# A minibinder against the toxin RelE

The target is the addiction module toxin RelE from Gammaproteobacteria: MRVFITDDFAKFMSKTLLSNADIMQVAAEVNSGLFDADLGGVLKKRIGAKGISKRDANRSIIALKRDDRIYFIDGWRKADVSKTGKEIPDKLLDAYRLVGRSLLAANEQQIQKDIQAGLLIEVGSER

The starting binder has 65 residues: MAKKVKISKSEAELLVSAVEAIKKGIFLSPKMEKYYLRFLKQFKKEYGVEDMTLEELLKFVKENQ

Computed backbone of the complex, before any changes:
């Protein structure tokens, strides 16, 4: 199964202690059905890091084609969520759902164009 | 030619959201505009409705849910 992160998720990831190995583990969990919510074509997953509970650490929005490929679309820390509104405002959720649908529908040519444009990074491709 | 299919509630909501955003020209960012336009193109190809206007697409999803 192939694992991708978006440029937005990579930027988020750079602010965390998450490693590529952590992302690969989360990908395996989600592919096996272990995720926190289905938000209409995208999945919400709480991600722990070593020494930090899943509840208090990180969240991710994910698009999955089971046993084929997974996309980490975006992420945030619980501590960075606005206290005055929804964790994921409706307009942002609509955008995530559309991005996920578009990524899942992409053929290999489009995936390579997205990688070349810096919109996607394939995890593990640097080995 | 339009394919006779059932369109899920989730898919119909995405199409409506995309059409409204495109009609109003209001996007969260230029990157999001690209995704909205890409989705519309993908939707049209998948359902065989490349020649439909935005209003025809809205009617199509309403009638095929």
């Amino acid at each position: 199964m192939r694992v991708f992160i978006t440029d937005d998720f990579a930027k988020f990831m750079s602010k965390t202690l998450l490693s590529n190995a952590d992302i690969m583990q989360v990908a395996a969990e989600v592919n096996s059905g272990l995720f926190d919510a289905d938000l209409g074509g995208v999945l919400k997953k709480r991600i722990g890091a070593k020494g930090i509970s899943k509840r208090d650490a990180n969240r991710s929005i994910i698009a999955l084609k089971r046993d084929d490929r997974i996309y980490f679309i975006d992420g945030w820390r619980k501590a960075d969520v606005s206290k005055t509104g929804k964790e994921i405002p409706d307009k942002l959720l609509d955008a995530y759902r559309l991005v996920g649908r578009s990524l899942l529908a992409a053929n290999e040519q489009q995936i390579q164009k997205d990688i070349q444009a810096g919109l996607l990074i394939e995890v593990g491709s640097e080995r | 030619m339009a394919k006779k299919v059932k369109i899920s509630k989730s898919e119909a909501e995405l199409l409506v959201s995309a059409v409204e955003a495109i009609k109003k020209g209001i996007f969260l960012s230029p990157k999001m505009e690209k995704y909205y336009l890409r989705f519309l193109k993908q939707f049209k190809k998948e359902y065989g409705v490349e020649d439909m206007t935005l209003e025809e697409l809205l009617k199509f999803v309403k009638e095929n849910q």

The site centers on a target helix that presents nonpolar Ala95, Leu98, Val99 and Leu103 alongside Asp94, Arg97, Arg101 and Ser102. Target Asp7, Asp8, Asp114 and Leu119 lie at its margins. The binder meets this surface with two helices and the loop between them. Every structure and binding outcome described here is computed, not measured. Each variant is made from, and compared with, the best design so far, called the parent.

1. Tyr35Asp has a marked consequence for predicted complex formation: a large loss. In the parent, this tyrosine in the binder's second helix rests against target Val99 and Leu103. With aspartate, no reliable binding pose emerges. The likely reason is that a short, charged side chain cannot cover the nonpolar patch and is costly to withdraw from water.

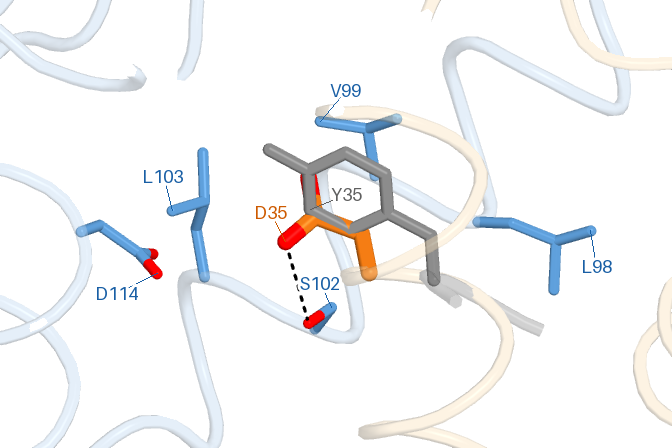
Tyr35Asp near target Leu98, Val99, Ser102, Leu103 and Asp114, with the old side chain gray, the new one orange and target residues blue. Only one of the repeated predictions is pictured each time, with dashes for its possible hydrogen bonds; only those that persist from model to model count as bonds in the text.

2. Swap in Leu28Pro and the design ends up a much stronger predicted binder. This loop residue moves from target Lys91 and Leu92 to Leu92 and Ala95. Elsewhere, binder Ser17 reaches target Asp94, Ala18 meets Leu98, and Ser29 hydrogen-bonds to Asp8, while a few contacts lapse, including the salt bridge from binder Lys31 to Asp8. Proline restricts the backbone and may hold the loop in a shape that seats both helices better. This variant becomes the parent.

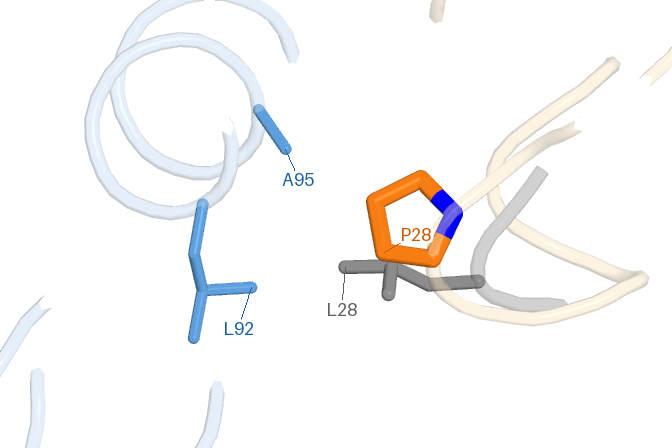
Leu28Pro beside target Leu92 and Ala95, with the earlier binder laid onto the variant's pose.

3. The next edit is Lys31Asn, and the modelled outcome for binding is a decline. Near the start of the second helix, the lysine forms a salt bridge with target Asp7 and a hydrogen bond to the backbone of Gly118. Asparagine still touches target Asp7 and Leu119, but replaces those two polar links with a hydrogen bond to Asp7. Charge and reach both appear useful here.

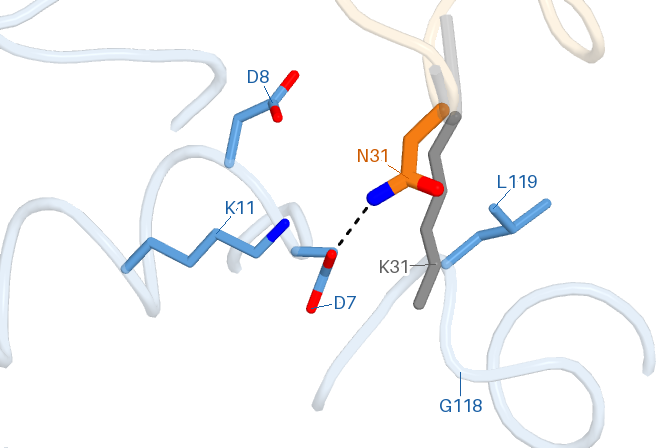
Lys31Asn among target Asp7, Asp8, Lys11, Gly118 and Leu119.

4. In terms of predicted binding, Ala18Leu is a long step backward from the parent. Both side chains touch target Leu98 from the binder's first helix, so the contacts alone do not explain the result. The space may suit a methyl group, with anything larger disturbing how the helices settle.

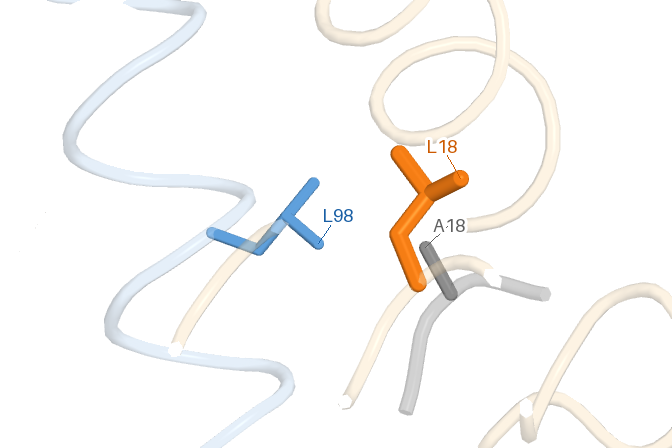
Ala18Leu next to target Leu98.

5. For complex formation, the computed consequence of Glu13Lys/Phe39Tyr/Gln42Leu is a gain. Glu13 has no persistent partner in the parent, whereas lysine forms a salt bridge with target Asp94, despite the like charge of Arg97 nearby. Tyr39 keeps the ring's contacts with target Leu98 and Arg101 and adds a backbone hydrogen bond to Ser102. Leu42 settles against target Ala105, which glutamine only grazes. Each edit is chemically plausible, but their contributions cannot be separated. All three pass into the new parent.

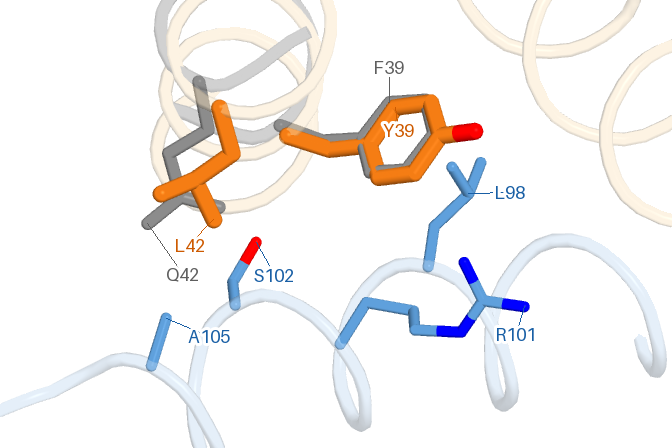
Phe39Tyr and Gln42Leu with target Leu98, Arg101, Ser102 and Ala105.

6. Introduce Lys13Met/Tyr39Pro and the binder is expected to be far weaker. No dependable pose is found. Methionine cannot renew the salt bridge to target Asp94, and proline removes the ring that lies on target Leu98 and Arg101. Proline may also distort the second helix, since it lacks the amide hydrogen needed within a helix.

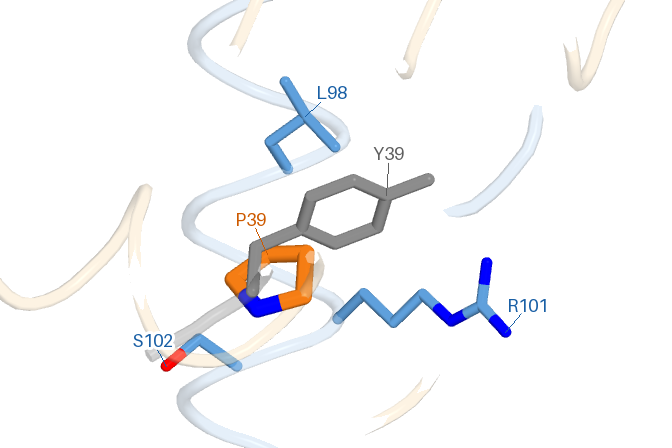
Tyr39Pro near target Leu98, Arg101 and Ser102.

7. The binder receives Lys31Ile/Tyr39Leu, and the predicted outcome is a steep decline. Its placement on the target becomes uncertain. Isoleucine offers nothing polar to target Asp7 or Gly118, and leucine lacks the broad, flat face that tyrosine presents to Leu98 and Arg101. The first loss echoes variant 3, although either edit could be responsible.

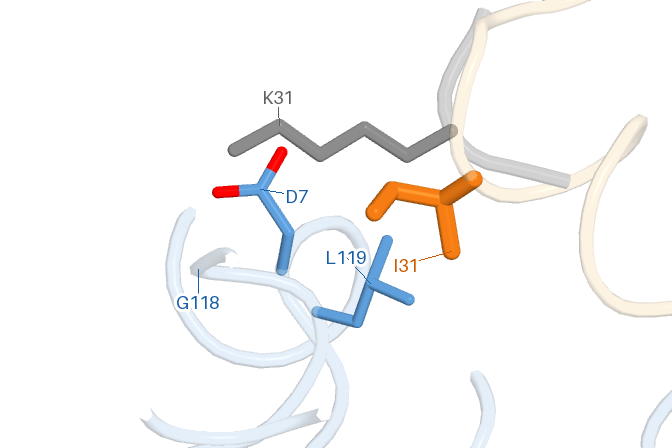
Lys31Ile near target Asp7, Gly118 and Leu119, with the variant laid onto the parent's pose.

8. As modelled, Ser29Asp/Lys34Ser/Leu42Pro falls far behind the parent in binding. The complex has no well-defined arrangement. Aspartate puts a negative charge where binder Ser29 hydrogen-bonds to target Asp8, and serine shortens the side chain that touches target Leu119. Proline replaces the leucine on target Ala105 and risks bending the second helix. Repulsion, lost packing and backbone strain could all contribute.

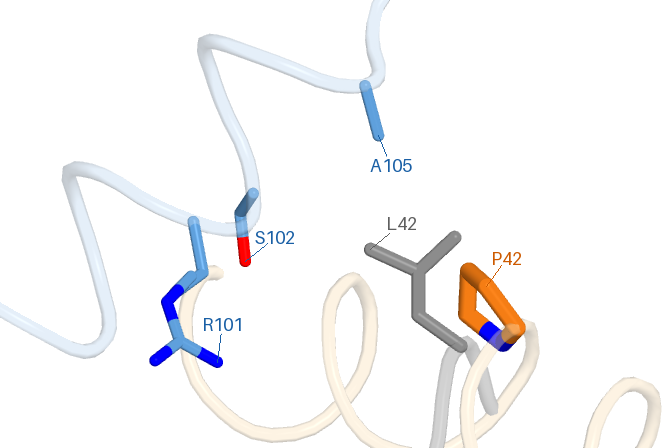
Leu42Pro near target Arg101, Ser102 and Ala105, with the variant laid onto the parent's pose.

9. The expected effect of Leu14Asp/Ala18Met/Tyr35Thr on complex formation is a large loss. The binder adopts a different pose. Leu14 lies against target Asp94, Arg97 and Leu98 in the parent, but aspartate is left near the like charge of Asp94. Met18 touches target Ala95 as well as Leu98. Position 35 abandons target Val99, Ser102, Leu103 and Leu119 for Leu92, Ala95 and Tyr96. Removing two large packing groups while enlarging a small one probably spoils the original fit.

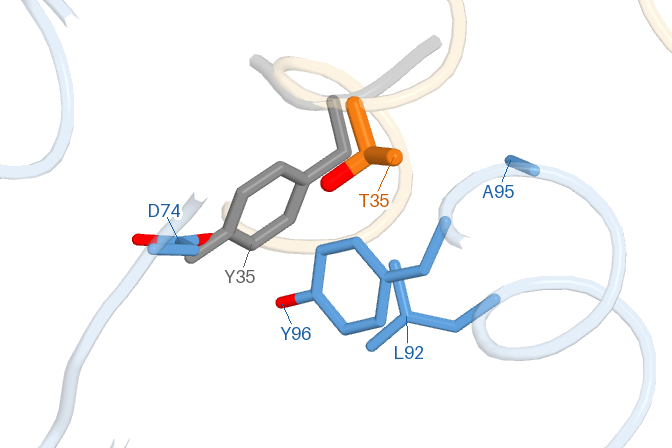
Tyr35Thr with target Asp74, Leu92, Ala95 and Tyr96, the parent being laid onto the variant's pose.

10. Swap in Leu14Gly/Lys34Met/Tyr39Gln and predicted binding ends up much weaker. No credible pose remains. Glycine removes the leucine side chain and tends to loosen helices, while glutamine replaces an aromatic ring with a flexible amide. Together they strip away two partners of target Leu98, which seems more damaging than offering methionine to target Leu119, though no edit is isolated.

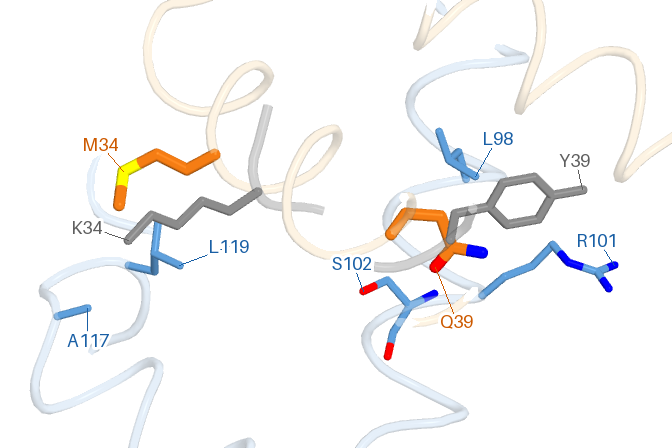
Tyr39Gln and Lys34Met near target Leu98, Arg101, Ser102, Ala117 and Leu119.

11. The edit Lys34Arg is made, and the computed outcome for binding is essentially no change. Arginine keeps the contact with target Leu119 and adds a salt bridge to Asp114 and a hydrogen bond to the backbone of Lys113. Binder Tyr35 also reaches Asp114. These extra links may only repay the cost of ordering and dehydrating a flexible side chain. The parent keeps Lys34.

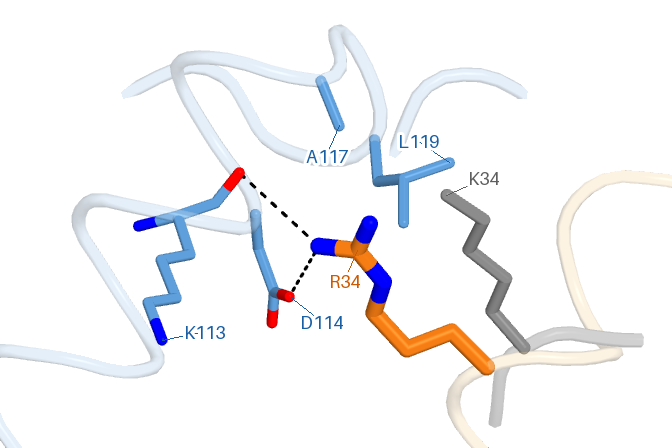
Lys34Arg with target Lys113, Asp114, Ala117 and Leu119.

12. For predicted binding, Lys13Glu/Arg38Asn/Leu42Met is a step backward. Glutamate gives up the salt bridge to target Asp94. Arg38 lies against target Ser102 and Gln110 and pairs with Asp114, but the shorter asparagine scarcely reaches them. Met42 preserves the contact with target Ala105. Binder Tyr35 and Tyr39 also lose their backbone hydrogen bonds to Ser102, though Tyr35 gains a bond to the target backbone at Leu119. The two missing salt bridges are a plausible cause.

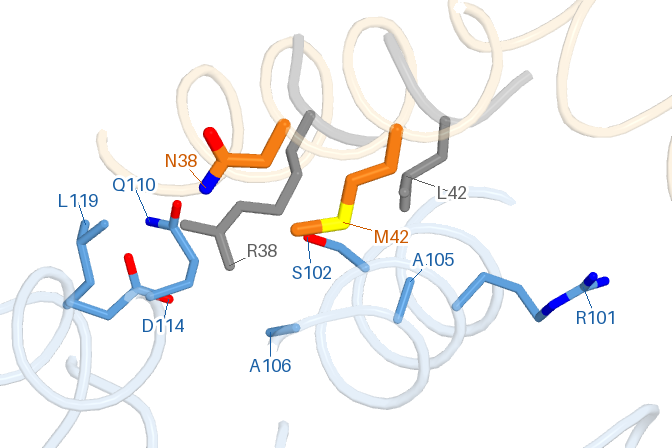
Arg38Asn and Leu42Met with target Ser102, Ala105, Gln110 and Asp114.

13. Leu14Gln/Tyr35Arg/Arg38Lys has a large loss as its modelled consequence for complex formation. The binder finds no convincing pose. Glutamine brings a polar group to target Leu98, and arginine brings a charge to Val99 and Leu103. Lysine retains the charge that pairs with target Asp114, so the first two edits are the likelier causes.

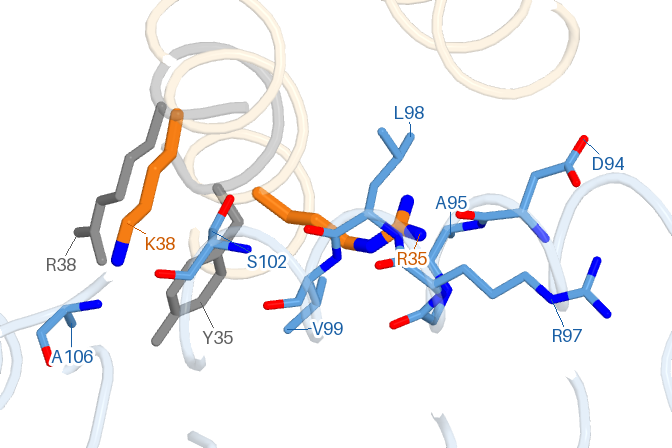
Tyr35Arg and Arg38Lys by the target helix around Leu98, Val99 and Ser102, with the variant laid onto the parent's pose.

14. With Glu11Tyr/Leu14Val/Ser17Val, the design ends up a far weaker predicted binder. Tyr11 touches target Arg101 but forfeits the salt bridge to it. Val14 retains only Leu98 of leucine's three target partners, and Val17 stays against target Asp94. Binder Ala18, Pro28 and Tyr35 each lose a contact too. Two valines, branched close to the backbone, may unsettle the first helix and shift the wider interface.

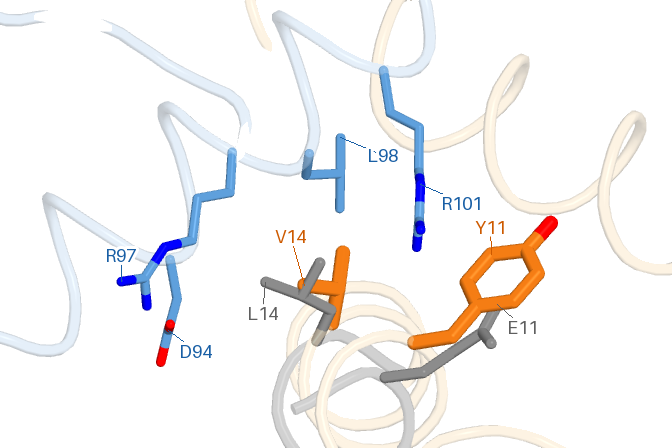
Leu14Val and Glu11Tyr with target Asp94, Arg97, Leu98 and Arg101.

15. The binder takes on Ser17Lys/Lys34Leu, and the expected outcome is a sharp decline. No pose can be assigned with confidence. Lysine might seem suited to target Asp94, and leucine to target Leu119, so the parent's contacts offer no clear explanation. One possibility is that position 17 sits too close to the target for a long side chain.

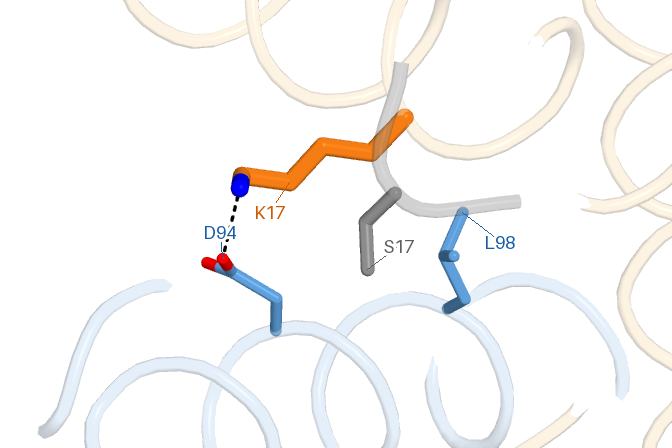
Ser17Lys near target Asp94 and Leu98.

16. In terms of computed binding, Lys34Pro/Tyr36Val is an improvement over the parent. Pro34 maintains the contact with target Leu119. Val36 stays on target Leu98 but gives up tyrosine's contact with Ala95. Binder Tyr35 now touches target Asp114, while binder Lys24 comes near the like charge of target Lys91. The contacts do not readily explain the gain. Proline is more easily accommodated toward the start of a helix, and the smaller residues may let Tyr35 seat better. Both edits are carried forward.

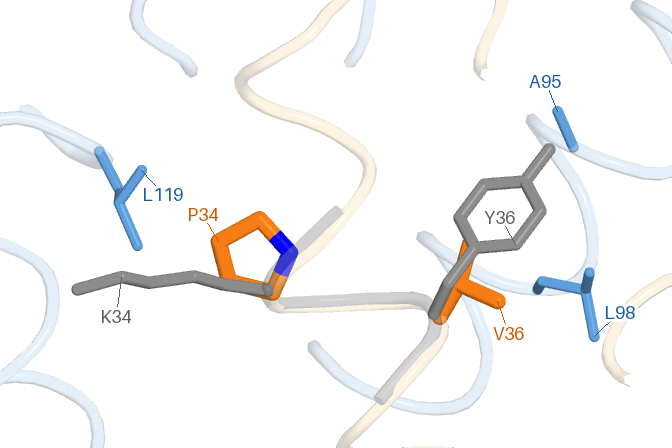
Tyr36Val and Lys34Pro with target Ala95, Leu98 and Leu119.

17. For Leu14Ala/Ala18Leu/Leu42Phe, the predicted consequence for complex formation is a large loss. Ala14 keeps target Leu98 but loses Arg97, while Leu18 and Phe42 retain their contacts with target Leu98 and Ala105, respectively. New hydrogen bonds appear elsewhere, but binder Lys13 loses its salt bridge to Asp94, Lys31 its bond to Gly118, and Tyr35 its contact with Asp114. Ala18Leu is unfavorable alone in variant 4, and making room at position 14 does not rescue it in this combination.

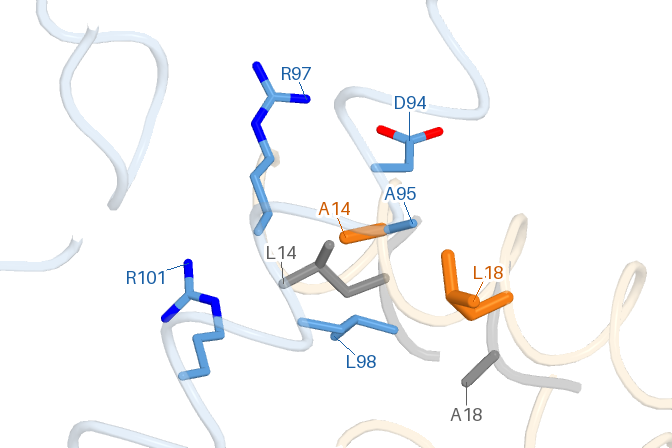
Leu14Ala and Ala18Leu with target Asp94, Ala95, Arg97, Leu98 and Arg101.

The best design is variant 16, which carries Glu13Lys/Leu28Pro/Lys34Pro/Tyr36Val/Phe39Tyr/Gln42Leu. It has a confidently modelled interface and is predicted to bind far better than the starting binder.

Its sequence is: MAKKVKISKSEAKLLVSAVEAIKKGIFPSPKMEPYVLRYLKLFKKEYGVEDMTLEELLKFVKENQ

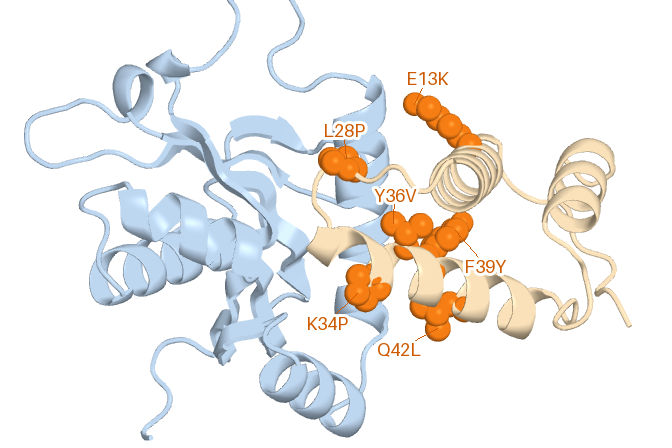
The final complex, with the target pale blue, the binder pale orange and side chains that differ from the start shown as orange spheres.

Against this target, the predictions favor a closely fitted nonpolar center. Binder Tyr35 covers target Val99, Leu103 and Leu119, while Leu14, Ala18, Val36 and Tyr39 gather around target Leu98. Positions 35 and 39 appear to need aromatic rings, position 14 a leucine, and position 18 a small side chain. Proline at 28 suits the loop over target Leu92 and Ala95, and leucine at 42 covers Ala105. Single edits support the choices at 18, 28 and 35; the others rest on combined edits.

Around that center, the predictions favor complementary charges: binder Lys31 with target Asp7, Lys13 with Asp94, Arg38 with Asp114, and Glu11 with Arg101. Only the first is tested alone. Serines at 17 and 29 fit beside target Asp94 and Asp8, while position 34 accommodates lysine, arginine or, together with Val36, proline.

The models disfavor charged or small replacements for Tyr35 and Leu14, bulk at position 18, and loss of the flanking salt bridges. Variants with proline deep in the second helix, at 39 or 42, also fare poorly. Additional polar contacts at the edge need not improve predicted binding, and preserving the central fit appears to matter more.